The target, a MepB family protein from Actinomycetes: MRPELAAFLTALGEAGLAPSRPVPEPEGEEYGAHTVEAGGRTVAFRIGKTTPTKVGQFVTAWRRSAAGPIRPLDAADGVALLVIASYQDDRGGYFVFPRDVLVSRGVFADGARGGKRGFRIYPPWVEPPAGQATRTRSWQVEHFLDASADGALDPARIASVFAVSAHG

The starting design, a 70-residue minibinder: NSEARALELANRLIEIFDKDPMFANAKHIRRYVEKLKAEGRHKEALQVLVDMGDDDDELVQEAKAFLASQ

The predicted pose of the binder on its target:
């Protein structure tokens, strides 16, 4: 099991959210893609990758359609939260994005329209160039939960985020 | 025509992405883009590439303006 996923599952358990055994998503090994049920919600989990020529990290957020082509995650998939682990050197944490935020920002498709198969994430310790990257970082960091260097999350913060997402 | 322009822009973006290890980390997306190109769906291939691109990149901006004009 990926350490980032194990740490996240531990934090969910400590928050009283009773996480399920993680289910690997098909063809998703490179980004640690798993599905987890927690707190009565479906969570899609990913791990961001640092890339050498650009600030921040890259992550994929697609599934293979029944017809064969890969497609963006869709509001209709039943994913309530997309969680992306972001670790770099001695810093790390987790983006916890509600479905409605990702639809609004054009990351999730809605009705098989729009969405992105891959996109960049900007953790709070990076400083992207001015312009669109800075605007993207500013909404993304609103959903970021800091972790300690050993990957520990505050269970109270996780419980709060899951409680807020219950309104969606 | 507009499909030929979309293919040209897509190939230029692919060349940039192939020099960046990011595309090595997106192999399933890369394969999907090639499938779209082989099927003559060049505007769709371009849209996939633009969605992964840096909005501050001049070529990405050019491709977005082209797609918006279609």
């Amino acid at each position: 099991m990926r350490p980032e996923l194990a740490a996240f599952l531990t934090a969910l358990g400590e928050a009283g959210l009773a996480p399920s055994r993680p289910v690997p998503e098909p063809e998703g090994e490179e980004y640690g893609a798993h599905t987890v049920e927690a707190g009565g919600r479906t969570v899609a989990f990913r791990i961001g990758k640092t890339t050498p020529t650009k600030v921040g990290q890259f992550v994929t957020a697609w599934r293979r359609s029944a017809a064969g082509p890969i497609r963006p995650l869709d509001a209709a998939d039943g994913v309530a939260l997309l969680v992306i682990a972001s670790y770099q050197d001695d810093r790390g944490g987790y983006f916890v994005f509600p479905r409605d935020v990702l639809v609004s920002r054009g990351v999730f498709a809605d009705g098989a329209r729009g969405g992105k198969r891959g996109f960049r994430i900007y953790p709070p310790w990076v400083e992207p160039p001015a312009g669109q990257a800075t605007r993207t970082r500013s909404w993304q960091v609103e959903h970021f939960l800091d972790a300690s260097a050993d990957g520990a999350l505050d269970p109270a913060r996780i419980a709060s985020v899951f409680a807020v997402s219950a309104h969606g | 025509n507009s499909e030929a322009r979309a293919l040209e822009l897509a190939n230029r973006l692919i060349e940039i992405f192939d020099k960046d290890p990011m595309f090595a980390n997106a192999k399933h997306i890369r394969r999907y883009v090639e499938k779209l190109k082989a099927e003559g769906r060049h505007k769709e291939a371009l849209q996939v590439l633009v969605d992964m691109g840096d909005d501050d990149d001049e070529l990405v901006q050019e491709a977005k303006a082209f797609l918006a004009s279609q």

The site combines target strand residues (F58, W62, R64, P69, I70, R120), loops (Y31, K49 to K54, K116, R117) and a helical patch from Q132 to T136. At the start, the binder's first helix meets target P52, T53 and F58, its second lies against W62, P69 and I70, and its third touches K116 and R117. Every structure here is computed, and every change in binding is a prediction rather than a measurement. Each variant is compared with the parent, the best design up to that point.

Is the Y32R+D56T variant expected to keep, gain or lose binding? It is likely to lose a great deal. Binder Y32, on the second helix, rests against target P69, I70 and R117, while loop residue D56 only grazes the stretch from target P129 to A133. The variant cannot be placed with confidence. Trading an aromatic ring for a positive charge beside target R117 is a plausible cause, but the two substitutions cannot be separated.

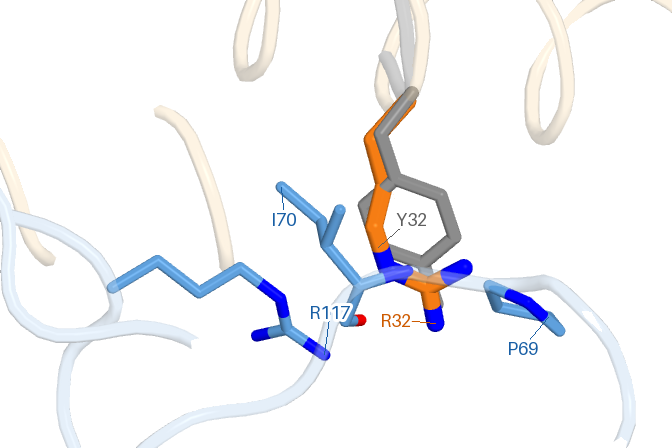
Y32R near target P69, I70 and R117, with the variant laid onto the parent's pose; the old side chain is gray, the new one orange and the target's residues blue. Here and below, any dashes link polar atoms that lie close in one sampled model; the text follows the consensus of the predictions, so the two can differ.

Is A26L deleterious to binding? Yes, the predicted loss is large. Binder A26 sits in the loop between the first two helices, its methyl group against target F58. With leucine there, no reliable pose emerges, which suggests too little room for a side chain that long.

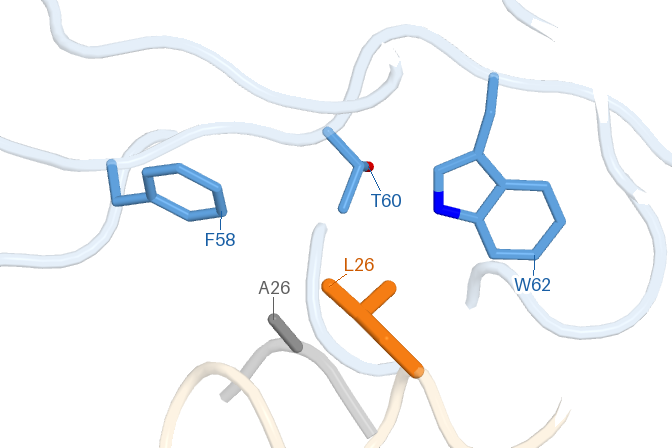
A26L with target F58, T60 and W62.

If the binder carried M52R, would its binding get stronger? No, it is predicted to weaken sharply. Binder M52, on the third helix, makes only light contact with target F58 and G118, yet arginine leaves the complex without a dependable model. A charge is probably hard to accommodate so close to a phenyl ring.

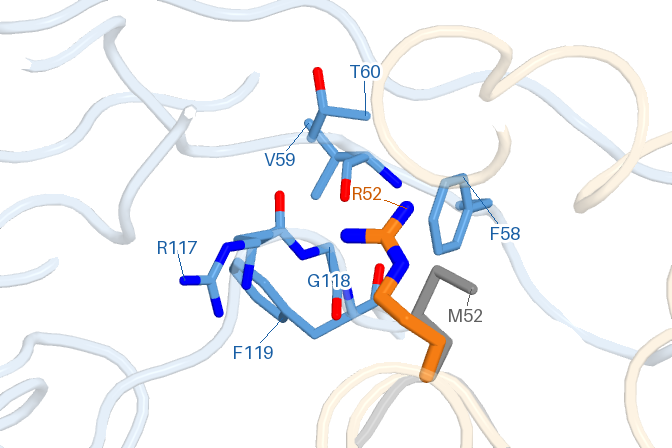
M52R laid onto the parent's pose, near target F58, T60, R117 and G118.

What should we expect of D20E? A large loss of binding is likely. Binder D20, on the first helix, hydrogen-bonds to target T53, and the glutamate variant finds no convincing pose. The charge is the same and the side chain just one carbon longer, so the exact reach of the carboxylate appears to matter.

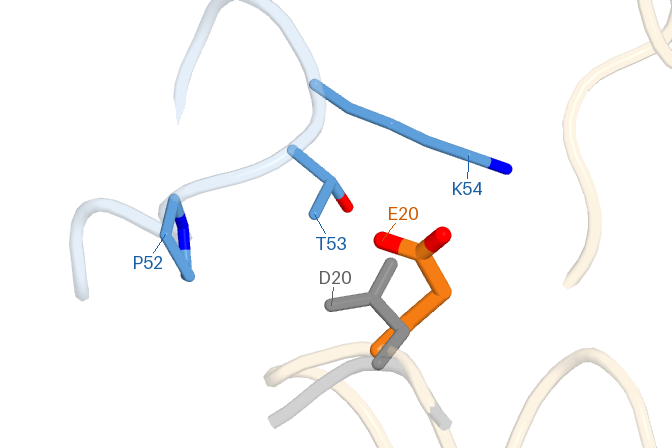
D20E laid onto the parent's pose, beside target P52, T53 and K54.

Does H28Q harm binding? No, it is predicted to be highly advantageous. Binder H28, on the second helix, lies against target E27 and W62. Glutamine gives up the E27 contact, stays on W62 and adds a hydrogen bond to target R64. Its flexible arm can lie along the tryptophan while its amide accepts a bond from the arginine, which may explain the gain. This variant becomes the parent.

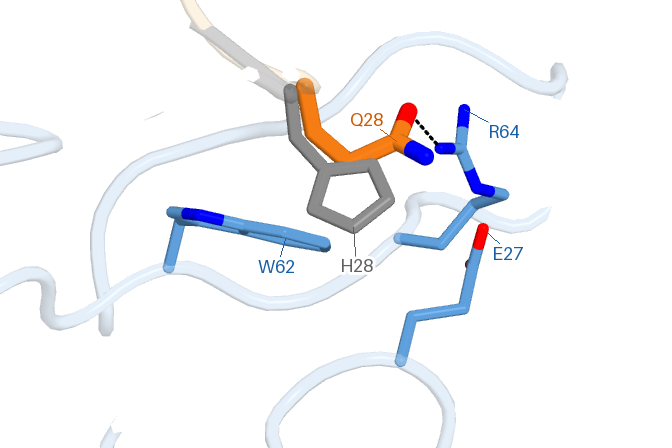
H28Q with target E27, W62 and R64.

Would I16L strengthen binding? No, predicted binding stays about the same. Position 16 is on the binder's first helix, and neither isoleucine nor leucine touches the target consistently. The substitution is not kept.

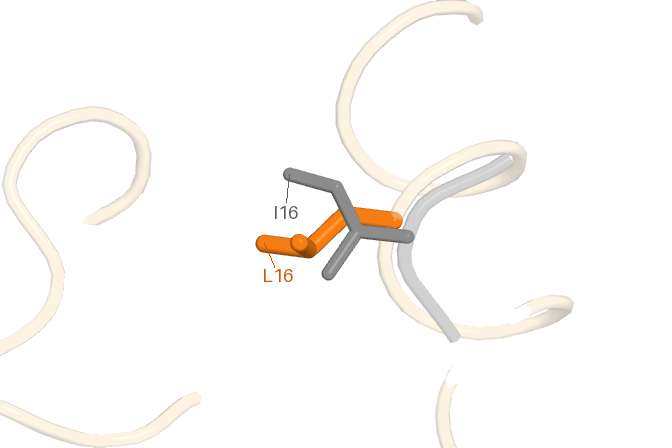
I16L, with no target residue close enough to be drawn.

Is A26V+D51E likely to keep, gain or lose binding? It is likely to lose binding. Valine keeps the binder's contact with target F58 and adds Y31. On the third helix, glutamate stays against target K116 and forms a salt bridge with R117. Binder M22, N25 and D56 also pick up contacts, but Q28 loses its hydrogen bond to target R64. That loss may outweigh the additions, though neither substitution can be singled out.

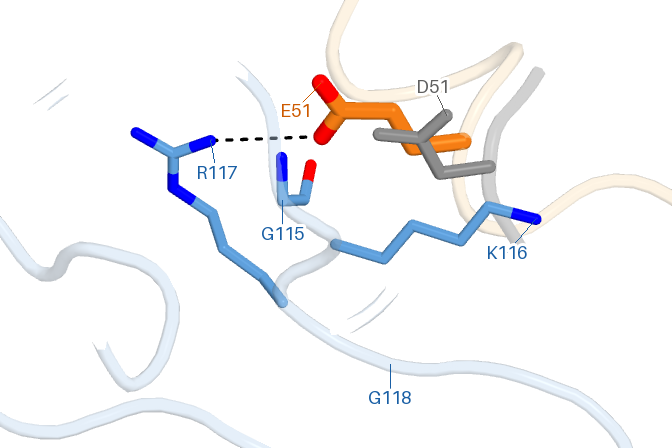
D51E with target G115, K116, R117 and G118.

Is M22V+N25R deleterious? Yes, severely so in the prediction. Binder M22, on the first helix, leans on target F58, and loop residue N25 makes a backbone hydrogen bond to target Y31 and another hydrogen bond to K49. The variant has no trustworthy pose. Valine may fall short of F58, and arginine brings a positive charge toward K49; either could be responsible.

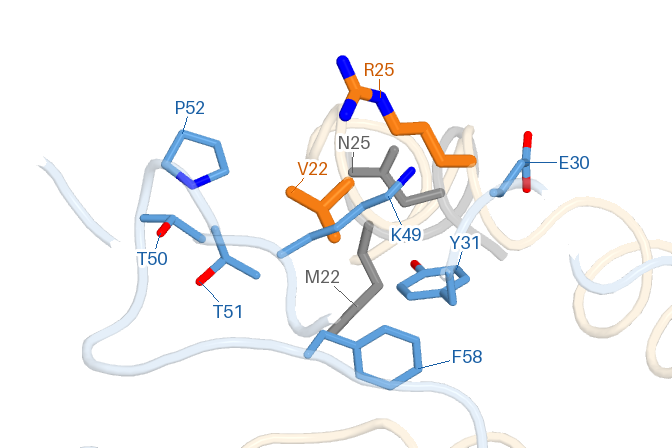
M22V+N25R near target Y31, K49, P52 and F58.

If the binder carried N25R+M52I, would it bind more tightly? No, it is expected to bind far more weakly. In this parent, M52 rests on target F58 and N25 bonds to target Y31 and K49, whereas the variant cannot be positioned reliably. Arginine at 25 is common to this variant and the previous one, which makes it a suspect, but it is never tried alone.

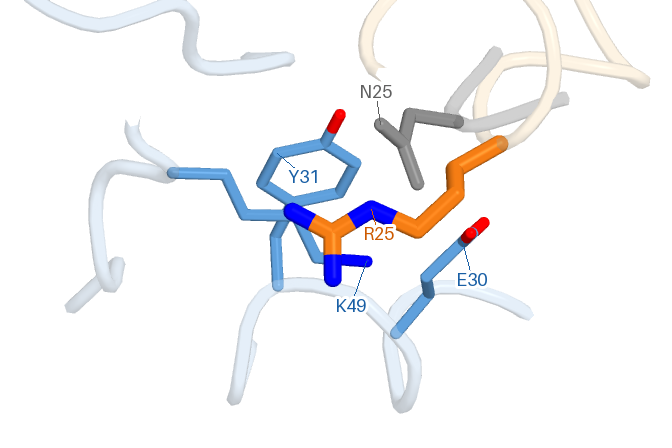
N25R laid onto the parent's pose, near target E30, Y31 and K49.

Which way is P21I+G53Q expected to move binding? Strongly upward. Binder P21, on the first helix, touches target P52, whereas isoleucine lies against F58, a good partner for a branched hydrocarbon. Loop residue G53 only skims target R120, whereas glutamine hydrogen-bonds to target K54.

The pose shifts as well. Binder D20 gains hydrogen bonds to target T51 and the backbone of T53, while N25 loses its bonds to target Y31 and K49, and A26 eases off F58. The benefit belongs to the pair, and perhaps to the new seating as much as to either side chain. Both substitutions join H28Q in the new parent.

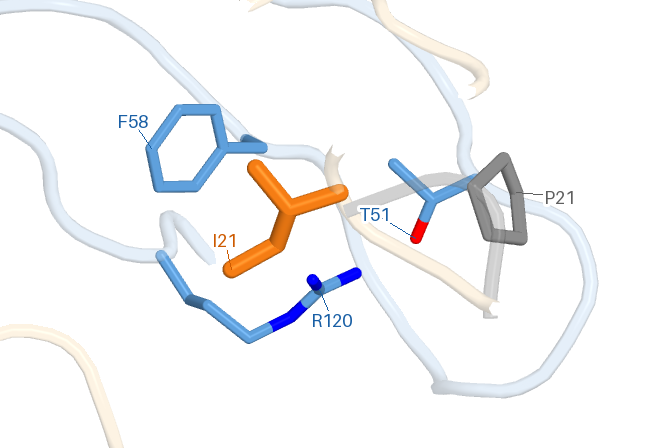
P21I with target T51, F58 and R120, the old binder laid onto the new pose.

Is I21N harmful to binding? Yes, a large loss is predicted. Asparagine leaves target F58 for P52, where the original proline sat. Binder M22, N25 and A26 return to contacts seen in the starting design, while F23 comes off target P52 and A24 loses its backbone bonds to target Y31 and K49. Isoleucine against F58 seems to help hold the shifted arrangement.

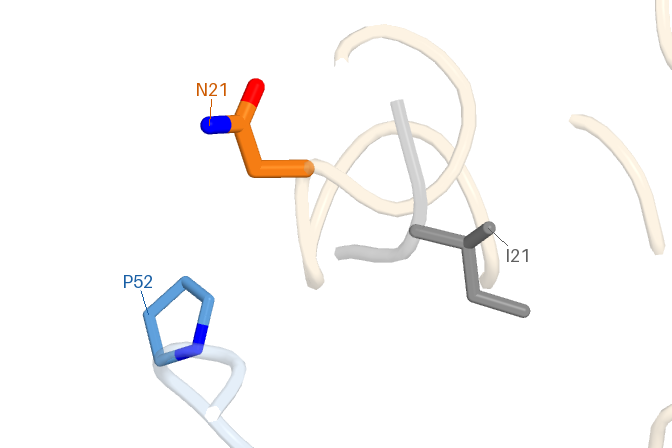
I21N with target P52, the old binder laid onto the new pose.

Would a binder with A26P+D56S hold the target more firmly? No, the prediction is about unchanged. Proline turns the slight contact of binder A26 with target Y31 and F58 into real packing. Serine gives up the hydrogen bond from binder D56 to the backbone of target Q132 and only brushes that region. Binder D51 and D54 gain packing on target K116 and Q132, respectively. Gains and losses may cancel, and the parent stays.

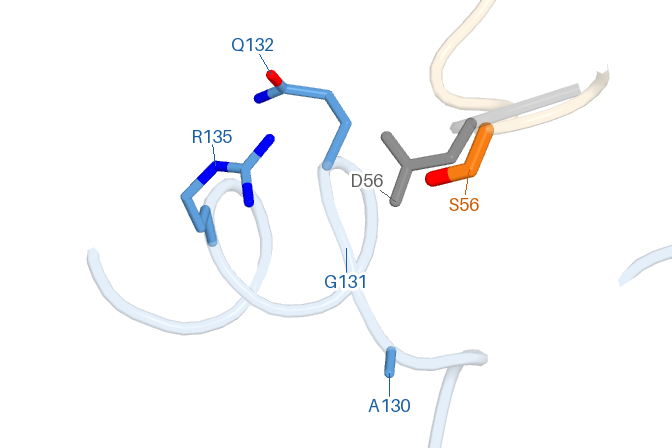
D56S with target A130, G131, Q132 and R135.

Should D51I keep, gain or lose binding? It is likely to lose heavily. Binder D51 hydrogen-bonds to target K116 through its backbone, and the isoleucine variant yields no credible pose. A backbone bond does not itself explain a need for aspartate. Possibly the negative charge suits target K116 and R117, or a branched side chain disturbs the end of the helix.

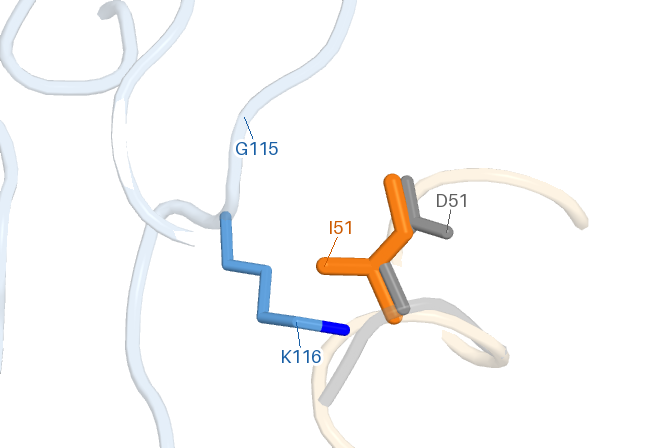
D51I laid onto the parent's pose, beside target G115 and K116.

Is A24F+Y32E deleterious? Yes, it is predicted to weaken binding. Binder A24, at the end of the first helix, nestles against target K49 and makes backbone bonds to Y31 and K49, while phenylalanine merely grazes target E30. Binder N25 takes over bonding to those residues but loses its hold on E30, and F23 leaves target P52. Glutamate at 32 keeps target P69 and I70 but loses R117, despite the opposite charge. Either substitution could account for the decline.

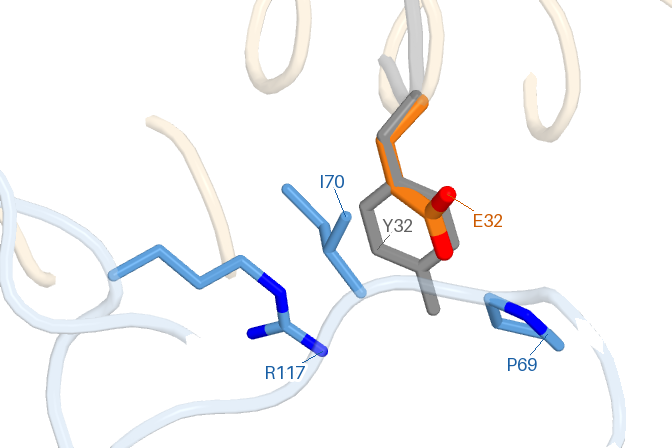
Y32E with target P69, I70 and R117.

If the binder carried D20W, would binding improve? No, it is predicted to fall steeply. By now binder D20 hydrogen-bonds to target T51 and T53 and to the backbone of T53 and K54, and forms a salt bridge with R120. Tryptophan lies against target T51, K54 and F58 but makes none of those bonds, and binder Q53 loses its bond to K54 too. New contacts from binder D54 and D56 near target Q132 apparently cannot replace that polar network.

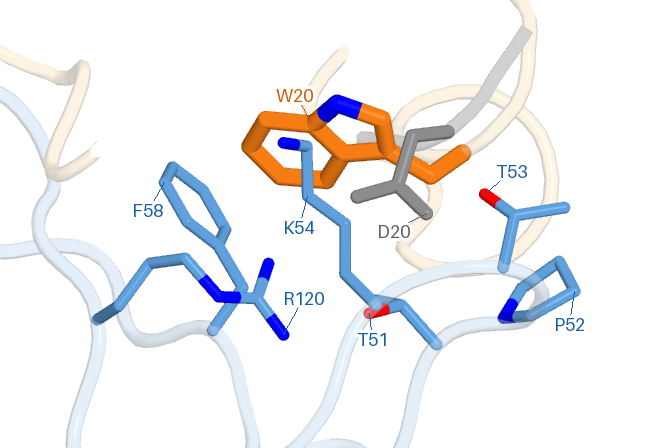
D20W with target T51, T53, K54, F58 and R120.

What is the outlook for D54R? It is likely to lose much of its binding. Binder D54, in the loop after the third helix, sits against target Y122 and T136 and hydrogen-bonds to both. The arginine variant adopts a different pose, in which the new residue only just reaches target P52. A short acceptor suits those hydroxyl groups, and a long, positive side chain probably cannot take its place.

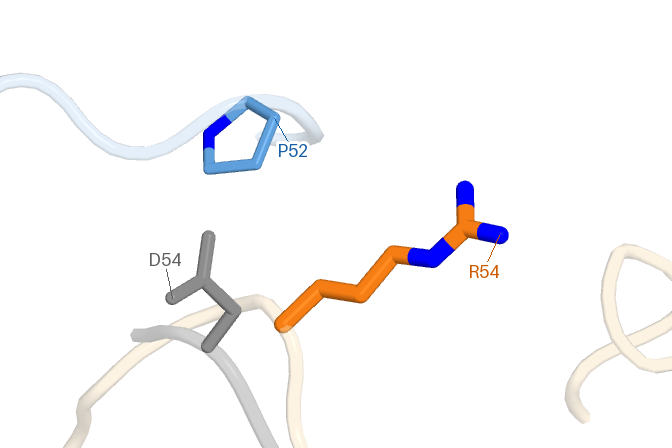
D54R with target P52, the old binder laid onto the new pose.

Does K19I hurt binding? Yes, it is predicted to. Lysine and isoleucine at this first-helix position both make only glancing contact with target P52 and T53. The changes lie nearby: binder F17 gains packing on target K54 and D20 on T51, but D20 loses its contacts with K54 and its salt bridge with R120. The cost may therefore come indirectly, through disturbing D20.

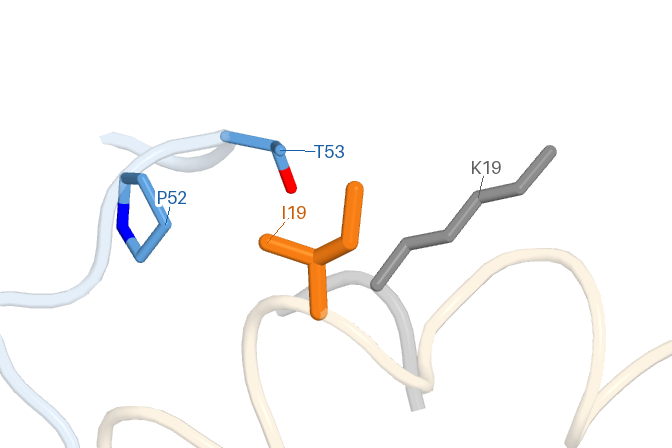
K19I with target P52 and T53.

Would I21E make binding stronger? No, it is expected to become much weaker. Like asparagine, glutamate moves from target F58 to P52. Again binder M22 returns to F58 and N25 to target Y31, while F23 and A24 lose their holds on the target's loops. Two polar residues giving the same rearrangement support the idea that this position needs a nonpolar side chain able to reach F58.

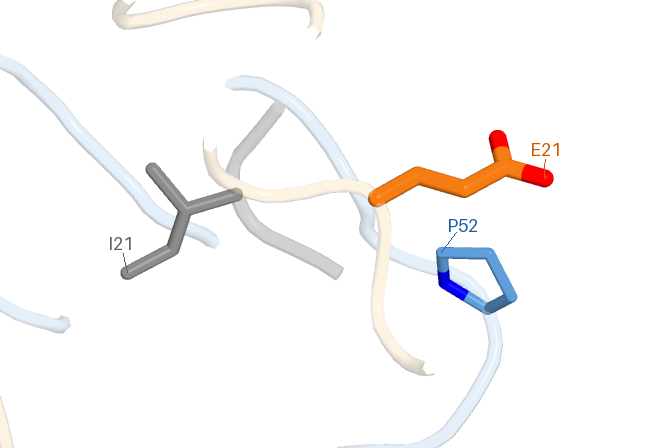
I21E with target P52, the old binder laid onto the new pose.

The best design overall carries P21I+H28Q+G53Q. It has a confidently modelled interface and is predicted to bind far better than the starting design.

Its sequence is: NSEARALELANRLIEIFDKDIMFANAKQIRRYVEKLKAEGRHKEALQVLVDMQDDDDELVQEAKAFLASQ

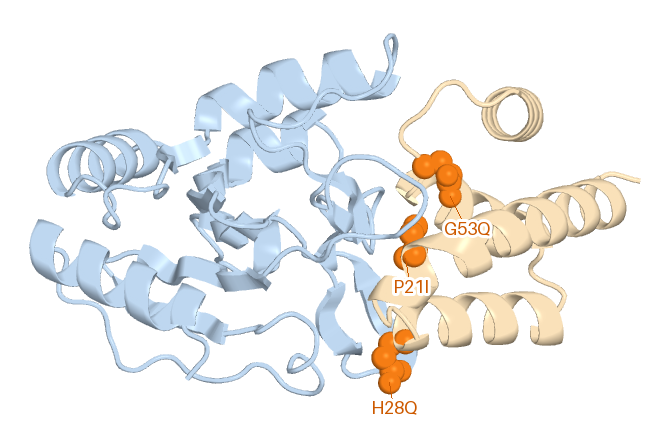
The whole final complex, with the target pale blue, the binder pale orange and the side chains that differ from the start as orange spheres.

For this target, the predictions favor a nonpolar center surrounded by precisely placed polar groups. Target F58 is covered by binder I21, I29 and M52, and Y32 lies across target P69, I70 and R117. Around them, the favored residues are aspartate at binder position 20 for target T51, T53, K54 and R120, glutamine at 28 for target W62 and R64, and aspartate at 54 for target Y122 and T136. Binder Q53 and D55 both engage target K54, although glutamine at 53 is tested only alongside P21I. Aspartate at 51 and lysine at 19 are worth retaining, and small residues appear to suit 24 and 26, with proline tolerated at 26 in one pairing.

The predictions argue against polar replacements for I21, longer or bulkier residues at 20, leucine at 26, and isoleucine at 19 or 51. Every variant that introduces arginine, at binder position 25, 32, 52 or 54, fares much worse, as might be expected at a site rich in lysine and arginine, though only 52 and 54 are tested alone. Above all, the modelled results discourage adding a contact at the expense of the hydrogen bonds made by binder D20, Q28 and D54.